Reading the interface of a minibinder against a YCII-related domain

The surface that this 76-residue minibinder covers on its target, a YCII-related domain-containing protein, is built mainly from a helix and the strands beside it. The helix mixes greasy side chains with charged ones, while the strands offer hydrophobic patches and backbone groups that can form hydrogen bonds. None of these binders was made or assayed, so all structures and binding outcomes are computed.

Target sequence: MKYMLLIWNRPGFVEELSEEERNAIFSDVDVIMKELTESGELVGGEALAHPSQTRTVRPGAGGAEITDGPFVESKEQFAGYLMVDCETPERAAEIAASWPDVARGVGVLEVRAVMEQAGTEM

Starting binder sequence: SNVDVDAIVNSDTYDDLSDLARSVYNAGGKPEDVEDMKEVLRPLKKKDKKKYIYFVTLAFFYFAGNFGVAAELAAQ

Computed backbone of the complex, before any changes:
């Protein structure tokens, strides 16, 4: 089953890290990515631009309202996702727990099962 | 391009791709450098999709998956 690992962290935390700390995070990601690729669990992932580049679209009295900035007013912002295809939700949570954001206490990951997609675009 | 796609395809490890993702990050420090490398690696996408996905995913996580700041710096 596919699981989406939703990454939330504080924008700019990287600039607070030493070069050694940043390289340690890179090495942690390298290990996880190699393991998931070799096991066939890696579906993919995307990183998002800085939240300051977000435009929020919401309903308004006269139609859609567009504003600059993220919808969520929080120090943690949605930074990207990893998608895995794994046997159990416990395996998906185990992967999330190992991700540097969680392991190093600089963010959180939400684990959400992906519903079966209908091929309606075809 | 200085990238040997056939050597990457024939490798038993992902180490060359990890090194490449690190070098893209170190040389440019911008997400658009990943996009340039994706064009260079277009033949890899066809020959070995797993290795292509590994590289692209890893490279973006170096810049922005854990580090939204890199994407902002590239935008400014």
């Amino acid at each position: 089953m596919k699981y989406m690992l939703l990454i939330w962290n504080r924008p700019g935390f990287v600039e607070e890290l030493s070069e050694e700390e940043r390289n340690a995070i890179f090495s942690d990601v390298d290990v996880i990515m190699k393991e998931l690729t070799e096991s066939g669990e890696l579906v993919g992932g995307e990183a998002l631009a800085h939240p300051s580049q977000t435009r929020t679209v919401r309903p308004g009295a006269g139609g859609a309202e567009i504003t600059d900035g993220p919808f969520v007013e929080s120090k943690e912002q949605f930074a990207g996702y990893l998608m895995v295809d794994c046997e159990t939700p416990e395996r998906a949570a185990e992967i999330a727990a190992s991700w540097p954001d969680v392991a190093r206490g600089v963010g959180v990951l939400e684990v959400r099962a992906v519903m079966e997609q209908a091929g309606t675009e075809m | 391009s200085n990238v040997d796609v056939d050597a990457i395809v024939n490798s038993d490890t992902y180490d060359d791709l990890s090194d490449l993702a690190r070098s893209v990050y170190n040389a440019g420090g911008k997400p658009e450098d990943v996009e340039d490398m994706k064009e260079v690696l277009r033949p890899l996408k066809k020959k070995d999709k797993k290795k292509y996905i590994y590289f692209v995913t890893l490279a973006f996580f170096y810049f922005a998956g854990n580090f939204g700041v890199a994407a902002e710096l590239a935008a400014q």

At the start, the binder's second helix lies along target Phe26, Asp30 and Lys34. Its fourth helix covers target Met33 and Thr37 and reaches across to Ile7, Leu42 and Trp99, while its fifth touches residues including target Gly12 and His50. Each variant is built on the current lead, the best design so far, and edits always refer to binder positions.

The edit N66D leaves predicted binding essentially unchanged and is not kept. Binder Asn66, in the loop before the fifth helix, makes a backbone hydrogen bond to target Asn9, whereas aspartate finds no lasting partner. That bond appears to contribute little.

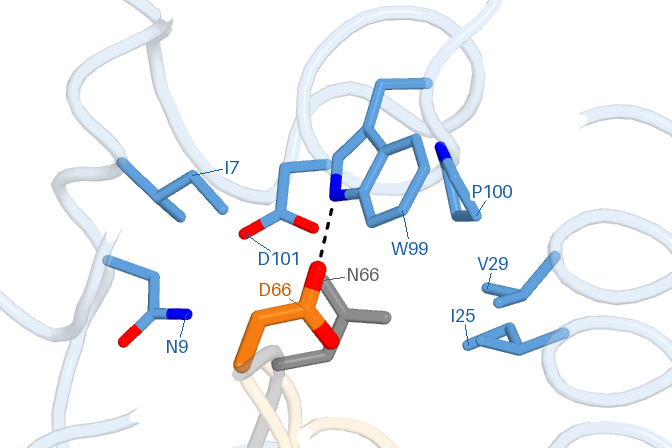
N66D, with the old side chain gray, the new one orange, and target residues including Asn9, Trp99 and Asp101 blue. These views use one predicted model apiece and draw its polar contacts as dashes; the discussion ignores those that don't recur across predictions.

Y62E, in the fourth helix, is predicted to impair binding. The tyrosine rests against target Phe26 and hydrogen bonds to Asp30, but the glutamate variant cannot be placed reliably on the target. Plausibly, it both removes hydrophobic cover and brings a negative charge near the aspartate.

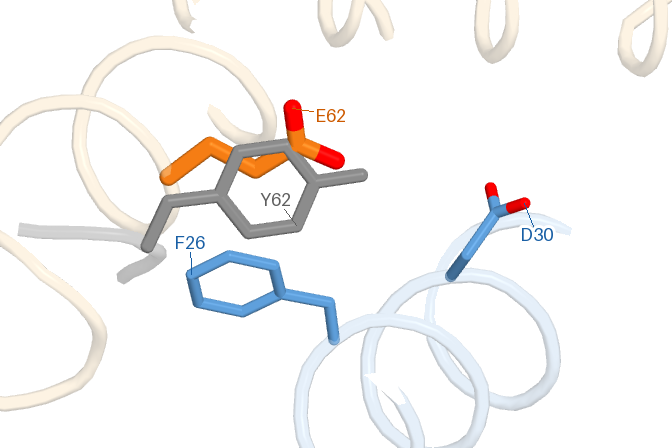
Y62E beside target Phe26 and Asp30.

Combining Y14S, N66H and V69R gives a poorer predicted binder, so the starting design remains the current lead. Originally, binder Tyr14 lies against target Lys34, Thr37 and Glu38, Asn66 bonds to target Asn9, and Val69 touches target Gly12. The variant has no trustworthy binding geometry, and the harm cannot be assigned to one edit.

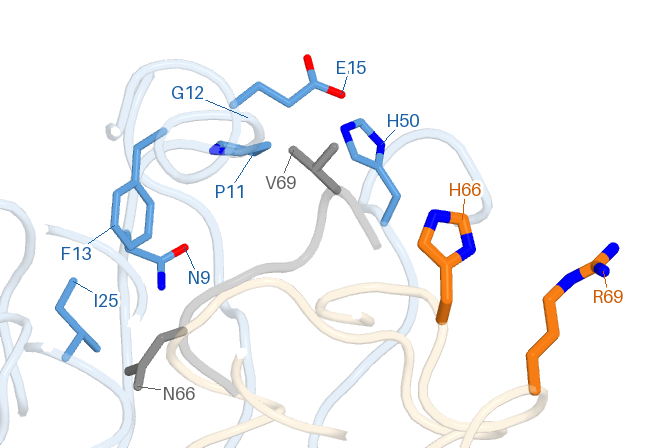
N66H and V69R, overlaid on the earlier design's pose, near target Asn9, Gly12 and His50.

With Y14L, in the second helix, predicted binding is stronger, and this variant becomes the current lead. Leucine keeps the packing against target Lys34 and Thr37 but gives up Glu38. A compact aliphatic group may suit the nonpolar parts of those side chains. The contacts do not fully explain the gain, since the bond to target Asn9 disappears and binder Glu35 approaches the like-charged target Glu46.

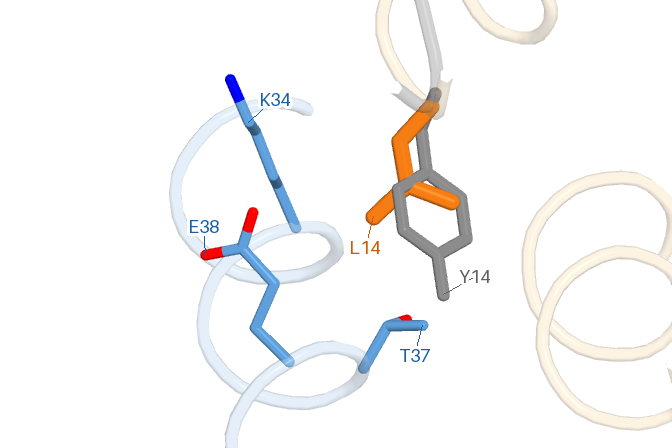
Y14L beside target Lys34, Thr37 and Glu38.

F60S, in the fourth helix, is predicted to improve binding greatly and is carried forward. The phenylalanine presses against target Glu46, on a strand, whereas serine only grazes Glu46 and Ala47. Meanwhile, binder Leu58 reaches target Met33, Phe61 reaches target Ala47, Phe67 reaches target Gly12, and the two glutamates are no longer close. The likely lesson is that a bulky side chain can make a contact of its own while holding its neighbors away from theirs.

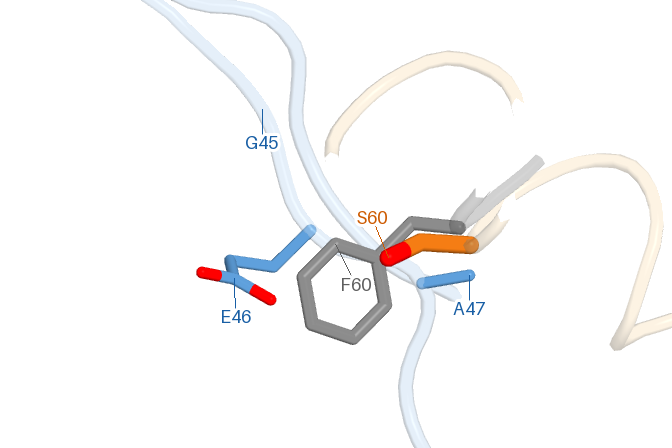
F60S beside target Gly45, Glu46 and Ala47.

The variant carrying R22F, Y62M and F67E scores above the current lead and replaces it. Binder Arg22 had been bonding to target Asn23 and touching Phe26; phenylalanine instead spreads over target Phe26, Ser27 and Asp30. Met62 preserves the contact with target Phe26. Glu67 merely brushes target Glu15, giving up the backbone bond there and the packing against Gly12, Ala49 and His50. The binder also shifts, and its Ser60 bonds to the backbone of target Ala47. No single edit can take the credit.

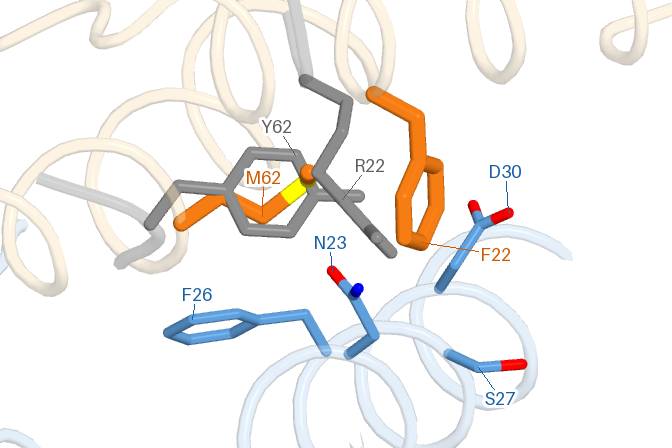
R22F and Y62M with target Asn23, Phe26, Ser27 and Asp30.

M62L is predicted to be tolerated, with no gain, so methionine stays. Both side chains lean on target Phe26, although binder Phe22 loses touch with target Ser27 in the variant. Hydrophobic character seems to matter more at position 62 than exact shape.

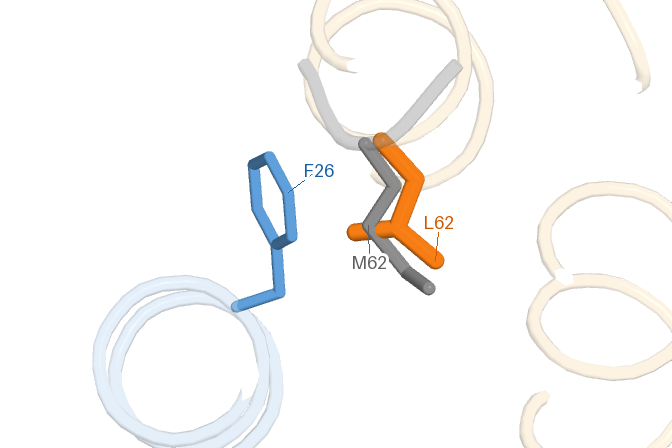
M62L beside target Phe26.

Y54T, in the fourth helix, scores about level with the current lead and is set aside. Tyrosine bonds to target Asp30 and covers Met33, Lys34 and Thr37. The smaller threonine retains Met33 and Thr37 and hydrogen bonds to the latter, while binder Ser18 gains a bond to target Lys34. These exchanges may roughly cancel.

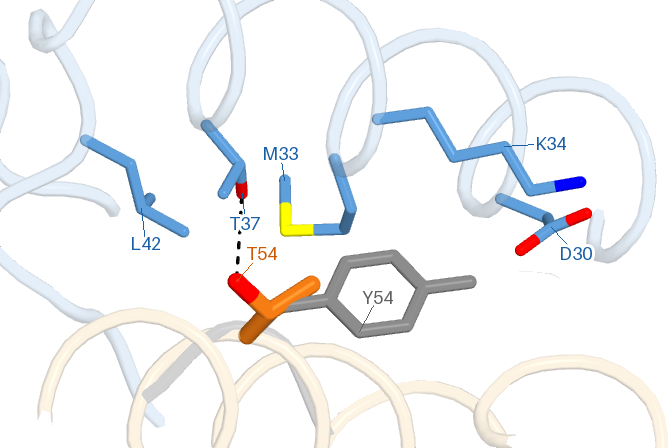
Y54T with target Asp30, Met33, Lys34 and Thr37.

Predicted binding also holds steady with Y54F, and tyrosine is retained. Phenylalanine covers the same target residues but lacks the hydroxyl that bonds to Asp30. This clean comparison suggests that the bond is dispensable.

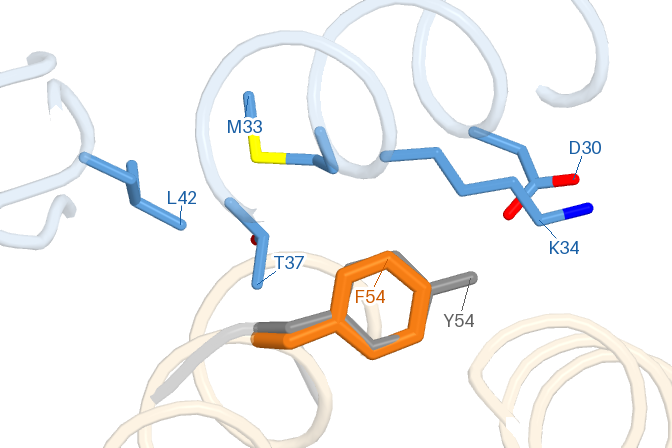
Y54F near target Asp30, Met33, Lys34 and Thr37.

Y54W makes a far poorer predicted binder. Tryptophan still meets target Met33, Lys34 and Thr37, and the missing Asp30 bond is an unlikely cause, given the phenylalanine result. More telling, binder Leu14 loses target Thr37 and Leu58 loses target Met33, even as hydrogen bonds form elsewhere. The double ring may be too large for the surrounding packing.

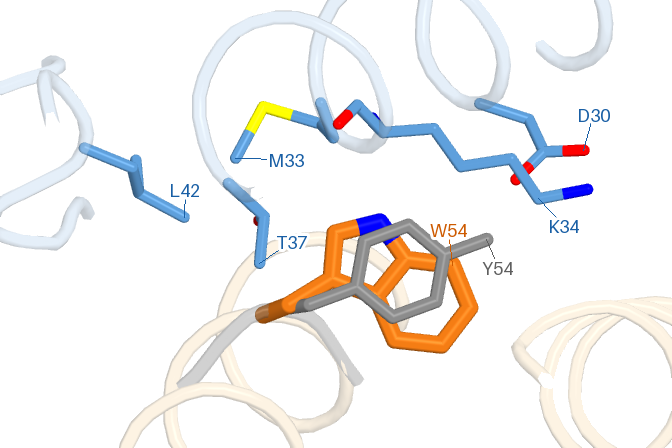
Y54W among target Asp30, Met33, Lys34, Thr37 and Leu42.

F61Y, in the fourth helix, is predicted to be neutral and is not adopted. Either ring contacts target Ile7, Glu46, Ala47 and Trp99. Tyrosine loses target Gly45 and adds a bond to the backbone of target Tyr81, which perhaps only repays the cost of taking its hydroxyl out of water.

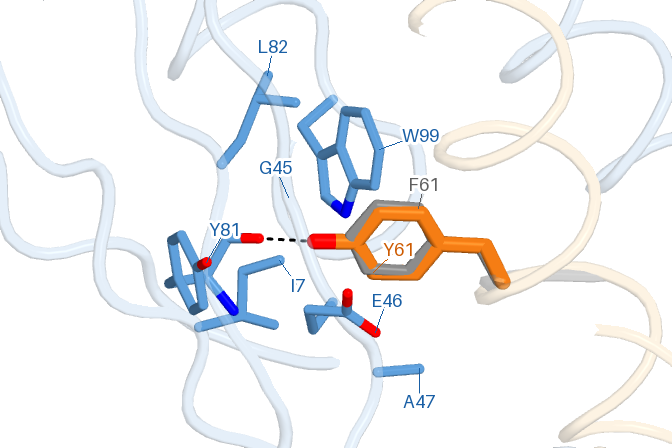
F61Y with target Ile7, Ala47, Tyr81 and Trp99.

Together, Y54W, E67Y and Q76F leave predicted binding much weaker. Binder Tyr67 loses the light touch on target Glu15, and the terminal position 76 makes no persistent contact before or after. Trp54 drops the bond to target Asp30 and extends to Leu42, while binder Leu58 again parts from target Met33. Since Y54W alone is so damaging, it could account for the result.

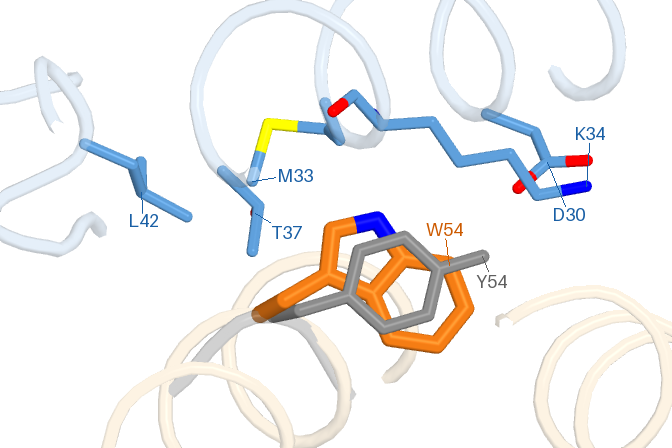
Y54W from the combined variant, near target Met33, Lys34, Thr37 and Leu42.

V56K, in the fourth helix, is predicted to be advantageous and joins the current lead. Neither valine nor lysine consistently touches the target. Elsewhere, binder Ser18 switches its hydrogen bond from target Asp30 to Lys34, Asn26 bonds to target Asn23, and Glu67 bonds to target Gln53, while binder Leu58 and Phe61 lose some packing. A positive charge may complement this acidic target from a distance, but the contacts offer no direct explanation.

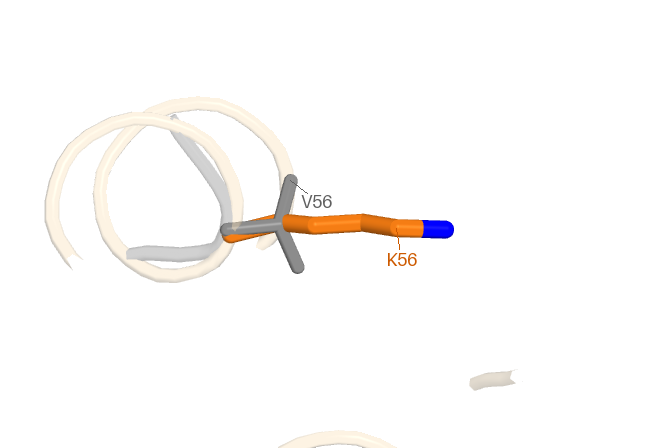
V56K, with no target residue near enough to be drawn.

F22M scores below the current lead. The ring spans target Phe26, Ser27 and Asp30, whereas methionine settles on none of them. The hydrogen bonds gained with V56K also vanish, despite new contacts that include a salt bridge from binder Lys56 to target Glu46. A flexible chain apparently substitutes poorly for a flat ring here.

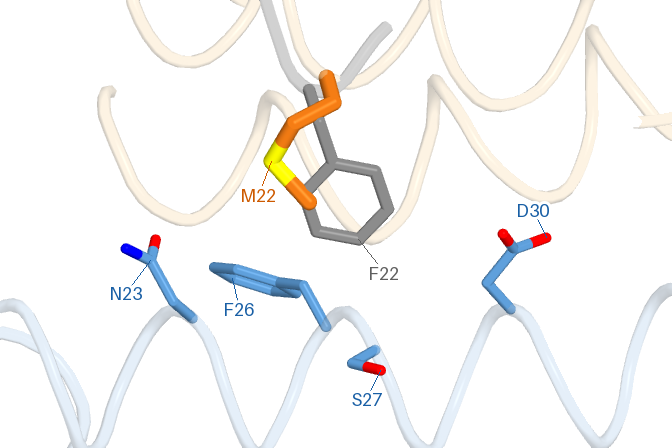
F22M beside target Asn23, Phe26, Ser27 and Asp30.

F22Y is predicted to be severely damaging. Tyrosine keeps target Phe26 and bonds to the backbone of Ser27, but no longer packs against Ser27 or Asp30, and binder Asn26 loses its bond to target Asn23. The hydroxyl may force the ring out of its preferred position, though these changes hardly explain so large a drop.

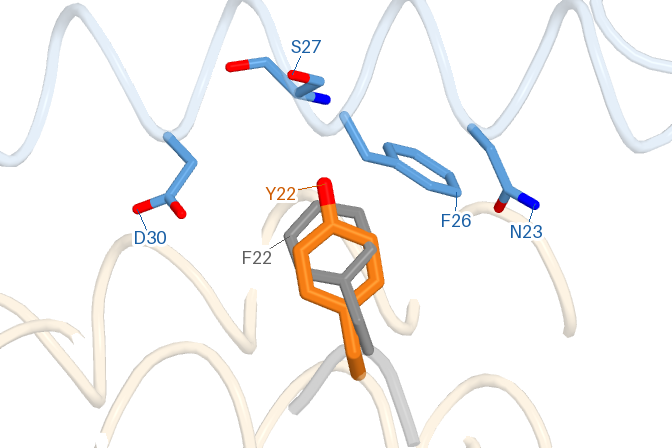
F22Y near target Asn23, Phe26, Ser27 and Asp30.

With D15S, F22E and E67D, predicted binding is weaker. Ser15 forfeits the salt bridge to target Lys34, Glu22 makes none of the ring's contacts, and the shorter Asp67 only skims target Gln53 instead of bonding to it. Glu22 might also be repelled by target Asp30, but the effects cannot be separated.

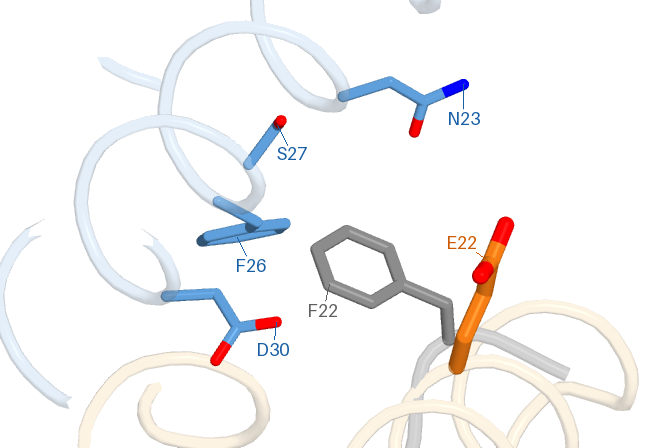
F22E with target Asn23, Phe26, Ser27 and Asp30.

The best design overall carries Y14L, R22F, V56K, F60S, Y62M and F67E. It is a far better predicted binder than the start, and its interface is modelled with confidence.

Final binder sequence: SNVDVDAIVNSDTLDDLSDLAFSVYNAGGKPEDVEDMKEVLRPLKKKDKKKYIYFKTLASFMFAGNEGVAAELAAQ

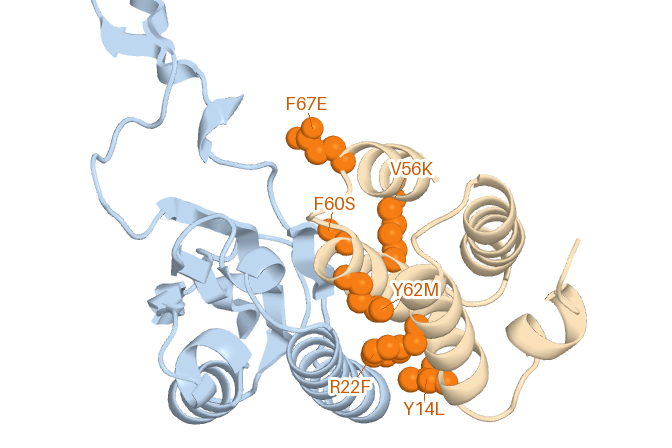
The final complex, with the target pale blue, the binder pale orange, and side chains that differ from the start as orange spheres.

Along the target helix, the predictions favor well-fitted hydrophobic side chains: phenylalanine at binder position 22 and methionine or leucine at 62 against target Phe26, and leucine at 14 against target Lys34 and Thr37. Position 54 accepts tyrosine, phenylalanine or threonine over target Met33. Against the strands, they favor phenylalanine or tyrosine at 61 beside a small serine at 60, which in the final model bonds to target Glu46 and the Ala47 backbone. Binder Asp15, Ser18, Asn26 and Glu67 supply further polar contacts, and lysine is preferred to valine at 56. The predictions argue against tryptophan at 54, phenylalanine at 60, glutamate at 62, and methionine or tyrosine at 22. On this surface, a side chain's fit appears to count for more than an extra hydrogen bond.